Student: The target is a putative transcriptional regulator from Streptococcus merionis: MKKENLTTFIASRIRTLRKEKRYSQEKLAVDSGLDPRYVNKFENGRYNARLETIDKLLETLETSYSEFFQFDLQINQRELNQLLQILSEMPEEEQHEKLKAILTLLKS

The starting minibinder is: SPSSKAIKRRLKRILLMILDFVRFLEDEPELREKFLDALLDFFDANPYVTESDLVNFIKNFDFGDDYDASLKVEMMLKAFDEEDADDDDDDDQ

Backbone model:
């Protein structure tokens, strides 16, 4: 697990959101209560961010964690909701077995 | 037993965590397979898996060098907490 790690992903997302909101690197850092050079170094992969720092940056950018990560954006919500409805109606033991079956399918 | 809404919430969060990590590992097929094998073993050993159980599993799984799965999971929990706040405010549905 090398150069495509979480730090690179976070840096790329911060850069995109910063540009969309028309922030310079310095202004974003200062408005977030950080060292004026922090965002430049962070966007260039120089730092592993702490959750507290990410909180400050996202607060300044007025961005939610859901928007920041986009980790639920590529799933068909109607199909997901139908699956959840079906699974939720099963006994717990069957729900568990279906989750294991999904994990098996994801391996292939 | 939990309400139907609570059951769906747990199932959704477990599925989203699994799917997001599987996609995150798509360029590392050996690590992805190790992750899924270990996760299947975890589900075999634990007949009921909570959100917290899955979070702890992910935090303890060896993703190798420079992979900050703990930070990724903590950020996912923040996103889930956002959903909980919205659900508490929505009485019309």
């Amino acid at each position: 697990m090398k150069k495509e790690n979480l730090t690179t992903f976070i840096a790329s997302r911060i850069r995109t959101l910063r540009k969309e909101k028309r922030y310079s690197q310095e202004k974003l850092a200062v408005d977030s209560g950080l060292d004026p050079r922090y965002v430049n170094k962070f966007e260039n992969g120089r730092y592993n961010a702490r959750l507290e720092t990410i909180d400050k940056l996202l607060e300044t950018l007025e961005t939610s964690y859901s928007e920041f990560f986009q980790f639920d954006l590529q799933i068909n919500q109607r199909e997901l909701n139908q699956l959840l409805q079906i699974l939720s109606e099963m006994p717990e033991e069957e729900q568990h077995e279906k989750l294991k079956a999904i994990l098996t399918l994801l391996k292939s | 037993s939990p309400s139907s809404k609570a059951i769906k919430r747990r199932l959704k969060r477990i599925l989203l965590m699994i799917l997001d990590f599987v996609r995150f590992l798509e360029d590392e097929p050996e690590l992805r397979e190790k992750f899924l094998d270990a996760l299947l073993d975890f589900f075999d050993a634990n007949p009921y898996v909570t959100e917290s159980d899955l979070v702890n599993f992910i935090k303890n799984f060896d993703f190798g060098d420079d992979y900050d799965a703990s930070l990724k999971v903590e950020m996912m929990l923040k996103a889930f907490d956002e959903e909980d706040a919205d659900d508490d405010d929505d009485d019309d549905q």

How does it sit?

Tutor: Binder helices 1 and 2 cover target L87, L99, L103 and L106, while helix 4 lies against target I10, L51, Y65 and F69. Every structure and outcome here is a prediction, with no measured affinity behind it.

Student: In helix 2, binder R32 hydrogen-bonds to the backbone of target L106. Does R32→K favour binding or disfavour it?

Tutor: Favours it, by prediction, so it becomes the running best. Lysine keeps the charge but only grazes L106, and the contacts don't explain the gain.

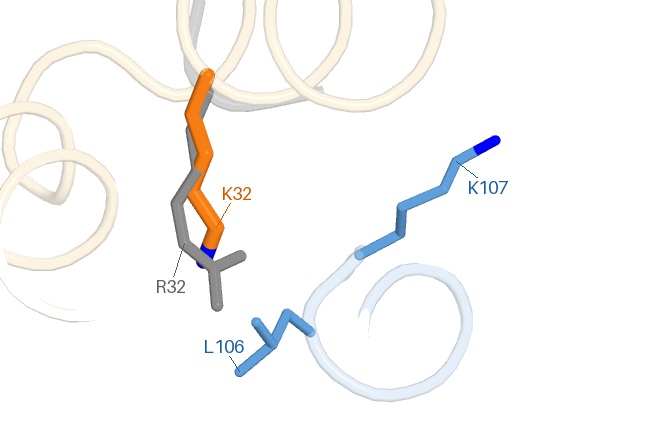
R32→K beside target L106 and K107, with the old side chain gray, the new one orange and target residues blue. The close-ups each come from a single predicted structure, whose polar contacts are dashed; the text follows the consensus of the predictions, so the two can differ.

Student: Binder M75, in helix 4, sits among target I10, I54, Y65, F68 and F69. How should M75→F rank against the running best?

Tutor: Below it in predicted binding. The ring reaches target L51 but loses F68; flexible methionine probably fits this pocket better.

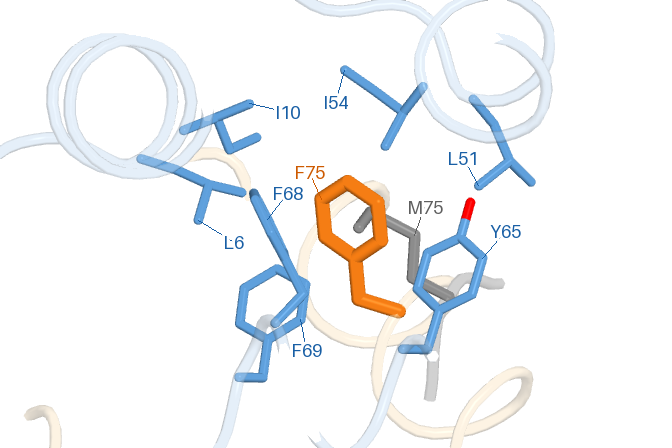
M75→F among target I10, I54, Y65, F68 and F69.

Student: Binder L15 touches target I102, while loop residue E28 has no steady partner. Evaluate L15→F + E28→R: better, worse or equivalent?

Tutor: A far worse predicted binder. F15 adds target L80 and L83, and R28 finds no partner. Crowding or the charge reversal could be responsible.

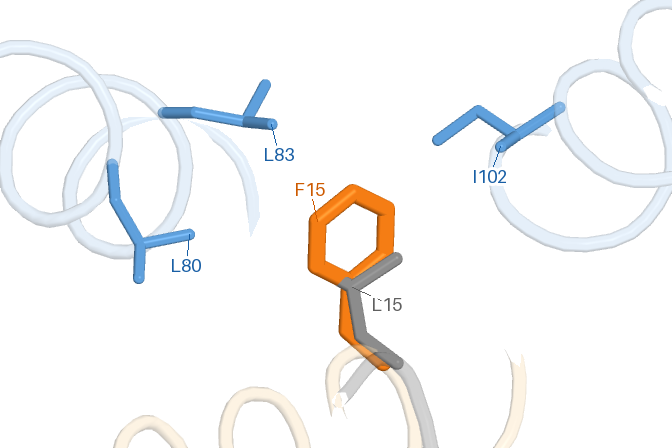
L15→F near target L80, L83 and I102.

Student: Binder I7 meets target S88, L11 meets L87, S88 and L99, and A79 meets Y65, S66 and F71. Does I7→W + L11→Y + A79→S favour binding?

Tutor: It strongly disfavours it in the model, leaving no reliable placement for the binder. Two bulky rings may overfill helix 1's interface, though no swap is isolated.

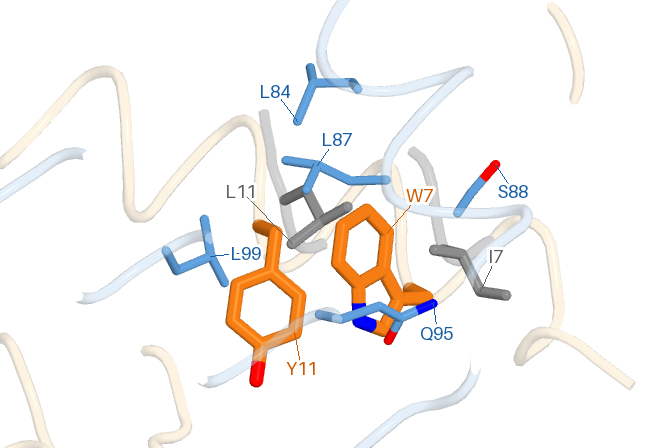
I7→W + L11→Y near target L87, S88 and L99.

Student: Binder I14 and D20, in helix 1, lack steady target contacts. Where does I14→L + D20→F rank?

Tutor: Above the running best in predicted binding, so both carry forward. L14 brushes target L99, and F20 lies against F69. Replacing a charge with a ring plausibly suits that aromatic patch, but L14 may contribute.

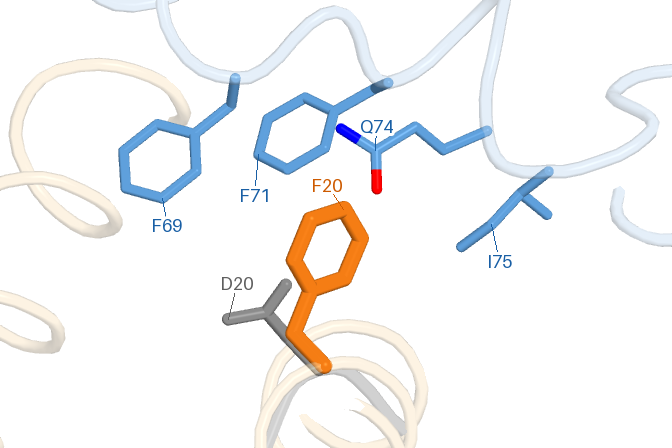
D20→F near target F69, F71, Q74 and I75.

Student: Binder L11 contacts target L87 and L99, L14 brushes L99, and L19 meets L106. Is L11→K + L14→M + L19→S better, worse or equivalent?

Tutor: Far worse, the prediction says. K11 shifts to target Q95, S19 to I75, and M14 has no steady partner. Polar replacements probably leave the target's leucines poorly covered.

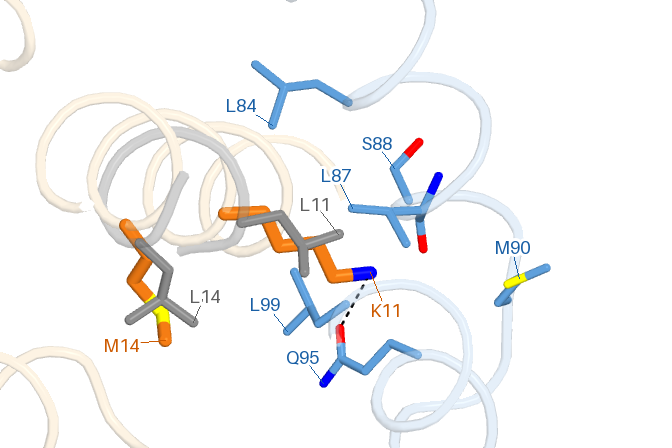
L11→K + L14→M near target L87, Q95 and L99.

Student: Binder M75 still fills the pocket of target I10, I54, Y65, F68 and F69. Does M75→F favour binding now that F20 is present?

Tutor: It disfavours predicted binding. The ring gains target L51 but loses both F68 and F69, again suggesting a shape mismatch.

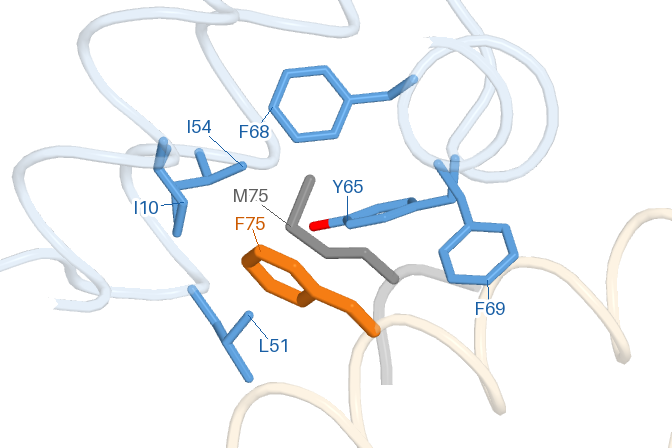
M75→F among target I10, L51, F68 and F69.

Student: Binder I7 touches target S88, L11 touches L87 and L99, and E74 grazes L51. How does I7→N + L11→F + E74→Q rank?

Tutor: Far below the running best, as modelled. N7 hydrogen-bonds to target Q95, F11 adds S88 and Q95, and Q74 still grazes L51. Binder K8 loses its bond to target Q85, so helix 1 may be displaced despite the new contacts.

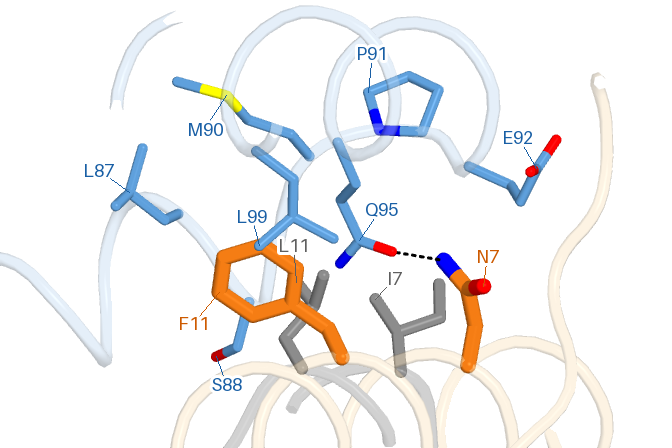
I7→N + L11→F near target S88, E92, Q95 and L99.

Student: Neither binder E26, in helix 1, nor T50, in a loop, steadily touches the target. Evaluate E26→K + T50→S.

Tutor: A worse predicted binder. Neither replacement finds a partner, and the contacts offer no clear reason.

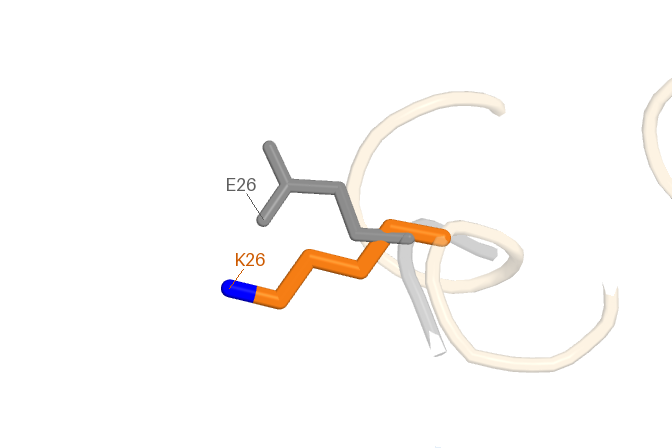
E26→K, with no target residue close enough to draw.

Student: In helix 4, binder L71 contacts target I10, A49, L51 and I54, while E82 hydrogen-bonds to Y65 and S66. Does L71→E + E82→D help binding or hinder it?

Tutor: It is expected to hinder it. E71 bonds to target L51's backbone but leaves I10 and I54. D82 keeps the backbone bonds but loses the one to S66's side chain. Both lost packing and shorter reach could matter.

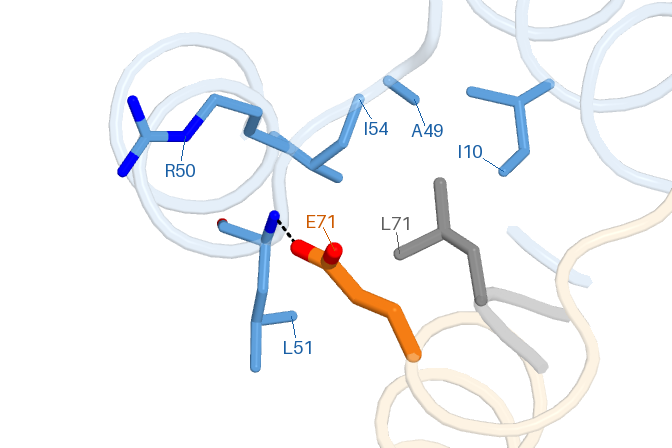
L71→E near target I10, R50, L51 and I54.

Student: Binder R23 rests against target Q74, and K32 grazes L106. Where does R23→E + K32→I stand?

Tutor: Far below the running best in predicted binding. E23 touches target L73 but approaches D72, where like charges probably repel. I32 has no steady contact and may share the blame.

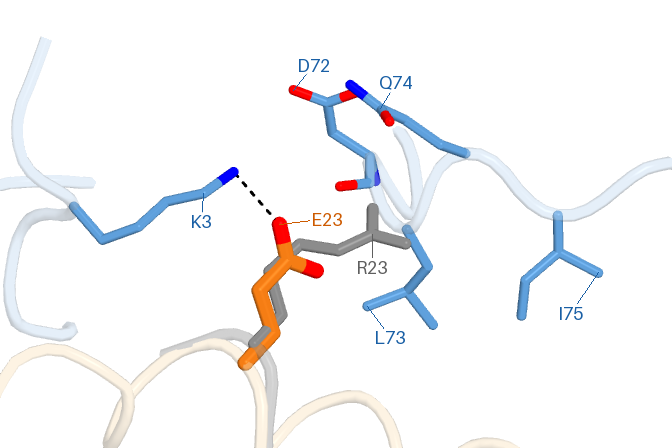
R23→E near target D72, L73 and Q74.

Student: Binder K78 lies along target L51 and Y65 and forms a salt bridge with D55. Is K78→H better, worse or equivalent?

Tutor: Worse, by prediction. Histidine retains only Y65; being shorter and mostly neutral, it probably cannot replace lysine's reach and charge.

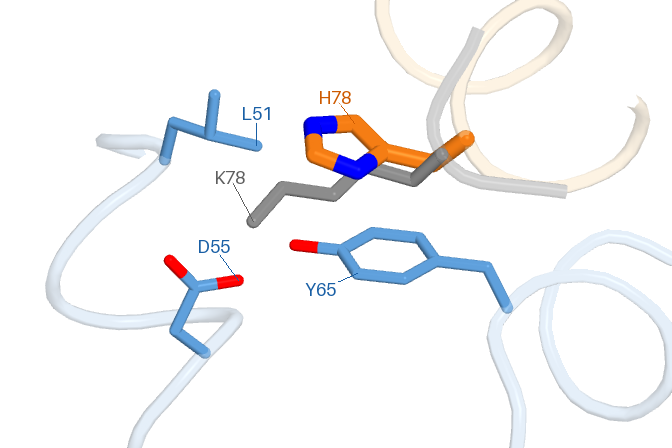
K78→H beside target L51, D55 and Y65.

Student: Binder L36 touches target L106 and K107, Y67 has no steady partner, and E82 bonds to Y65 and S66. Does L36→I + Y67→F + E82→R favour binding?

Tutor: It disfavours it in the model. I36 adds target L103, and F67 stays unpartnered. R82 pairs with target D55 but gives up the Y65 and S66 hydrogen bonds, possibly a poor trade.

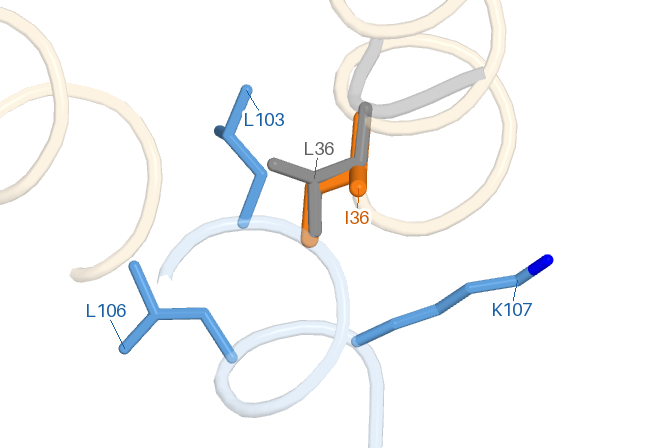
L36→I near target L103, L106 and K107, with the old binder overlaid on the new pose.

Student: Binder L16 meets target I75, L19 meets L106, and M76 meets F69. How does L16→F + L19→E + M76→W rank?

Tutor: Far below the running best, as computed. F16 adds target L73 and L80, W76 moves to F71, and E19 loses L106. A charge facing that leucine may be costly, as may the added bulk.

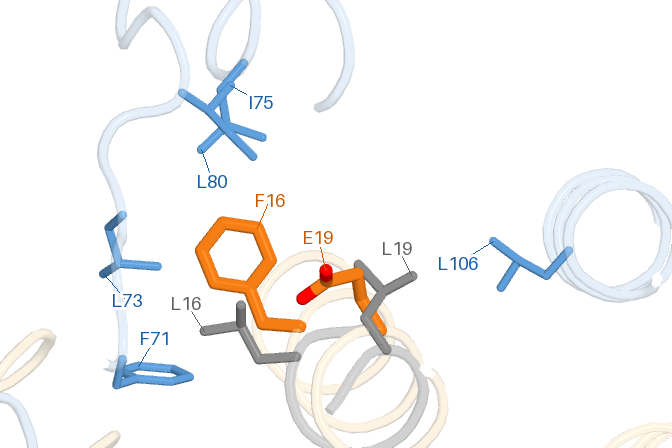
L16→F + L19→E near target L73, I75, L80 and L106.

Student: Binder I7 touches target S88, L40 touches K100 and L103, and K72 touches I10. Evaluate I7→T + L40→I + K72→I.

Tutor: A better predicted binder, and all three carry forward. T7 keeps S88, I40 keeps only L103, and I72 nestles against target F9, I10 and F69. That hydrophobic match is a plausible cause, though it isn't isolated.

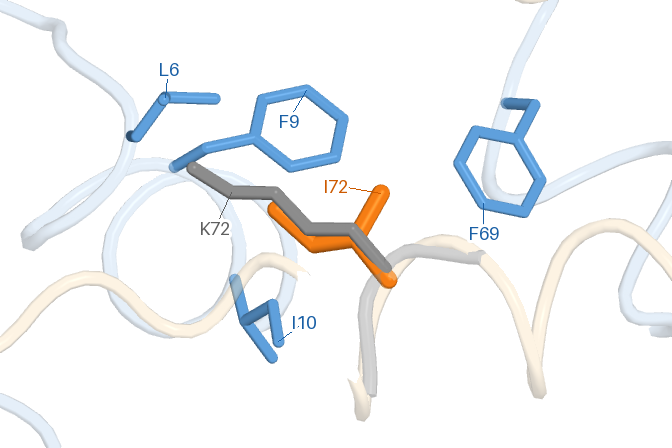
K72→I among target L6, F9, I10 and F69.

Student: Binder S4 grazes target S88, R23 hydrogen-bonds to Q74, and L39 contacts L103. Does S4→N + R23→A + L39→V favour binding?

Tutor: The prediction goes against it. N4 and V39 keep those partners, but A23 loses Q74. The missing bond or valine's smaller size could account for it.

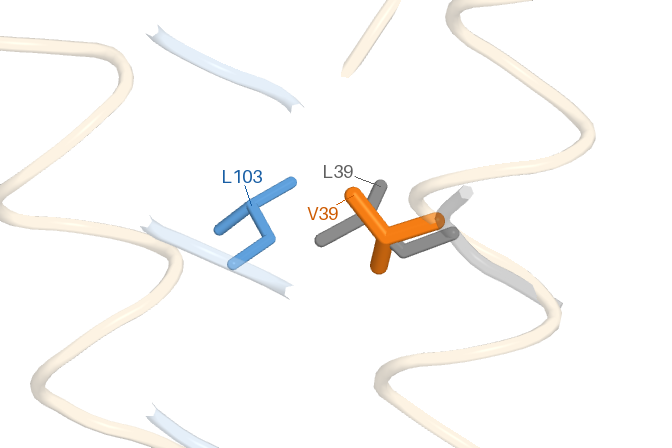
L39→V beside target L103.

Student: Binder L71 sits among target I10, A49, L51 and I54, and A79 lies against Y65 and bonds to S66. Where does L71→F + A79→K rank?

Tutor: Below the running best in predicted binding. F71 adds target R50 and K79 adds F69, but binder K12 and L16 lose contacts. The larger side chains may nudge the binder out of place.

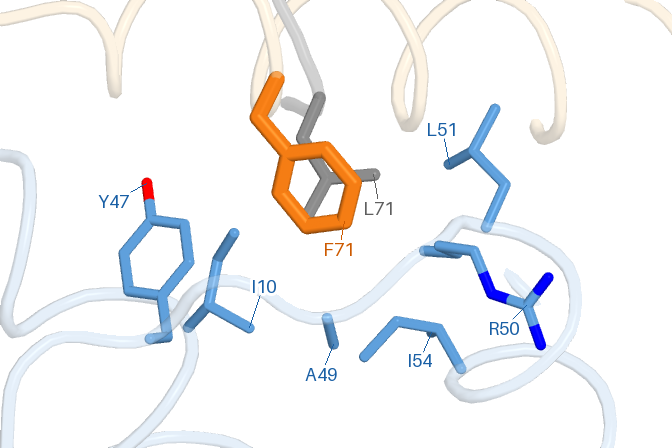
L71→F among target I10, A49, R50, L51 and I54.

Student: Which design comes out best overall?

Tutor: The one carrying I7→T + I14→L + D20→F + R32→K + L40→I + K72→I, predicted to bind far better than the start, with a confidently modelled interface: SPSSKATKRRLKRLLLMILFFVRFLEDEPELKEKFLDALIDFFDANPYVTESDLVNFIKNFDFGDDYDASLIVEMMLKAFDEEDADDDDDDDQ

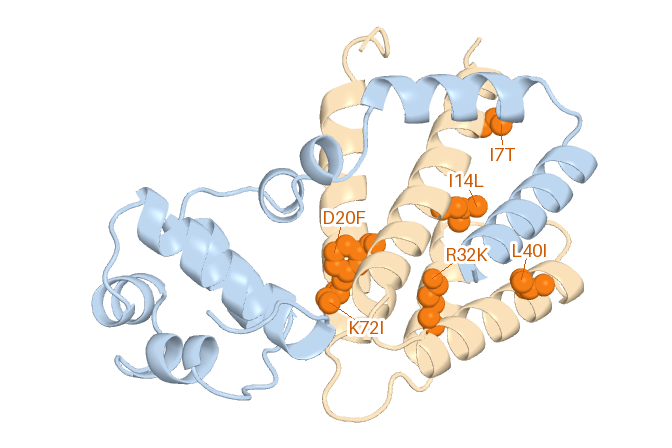
The final complex, with the target pale blue, the binder pale orange and changed side chains as orange spheres.

Student: What does this target want from a binder?

Tutor: The predictions favour hydrophobic cover on two patches. Binder L11, L15, L19, L36, L39 and F43 cover the patch spanning target L87, L99, I102, L103 and L106. Binder F20, L71, I72 and flexible M75 cover the one around target F9, I10, I54 and F69.

Around these, they favour matched polar partners: binder K78 for target D55, E82 for Y65 and S66, and R23 for Q74, with lysine over arginine at binder position 32.

They disfavour phenylalanine at binder 75 and histidine at 78. Less certainly, since those swaps come in groups, they argue against rings or charges at binder 11 and 71, polar residues at 19, and an acid at 23. Extra contacts alone do not ensure better predicted binding.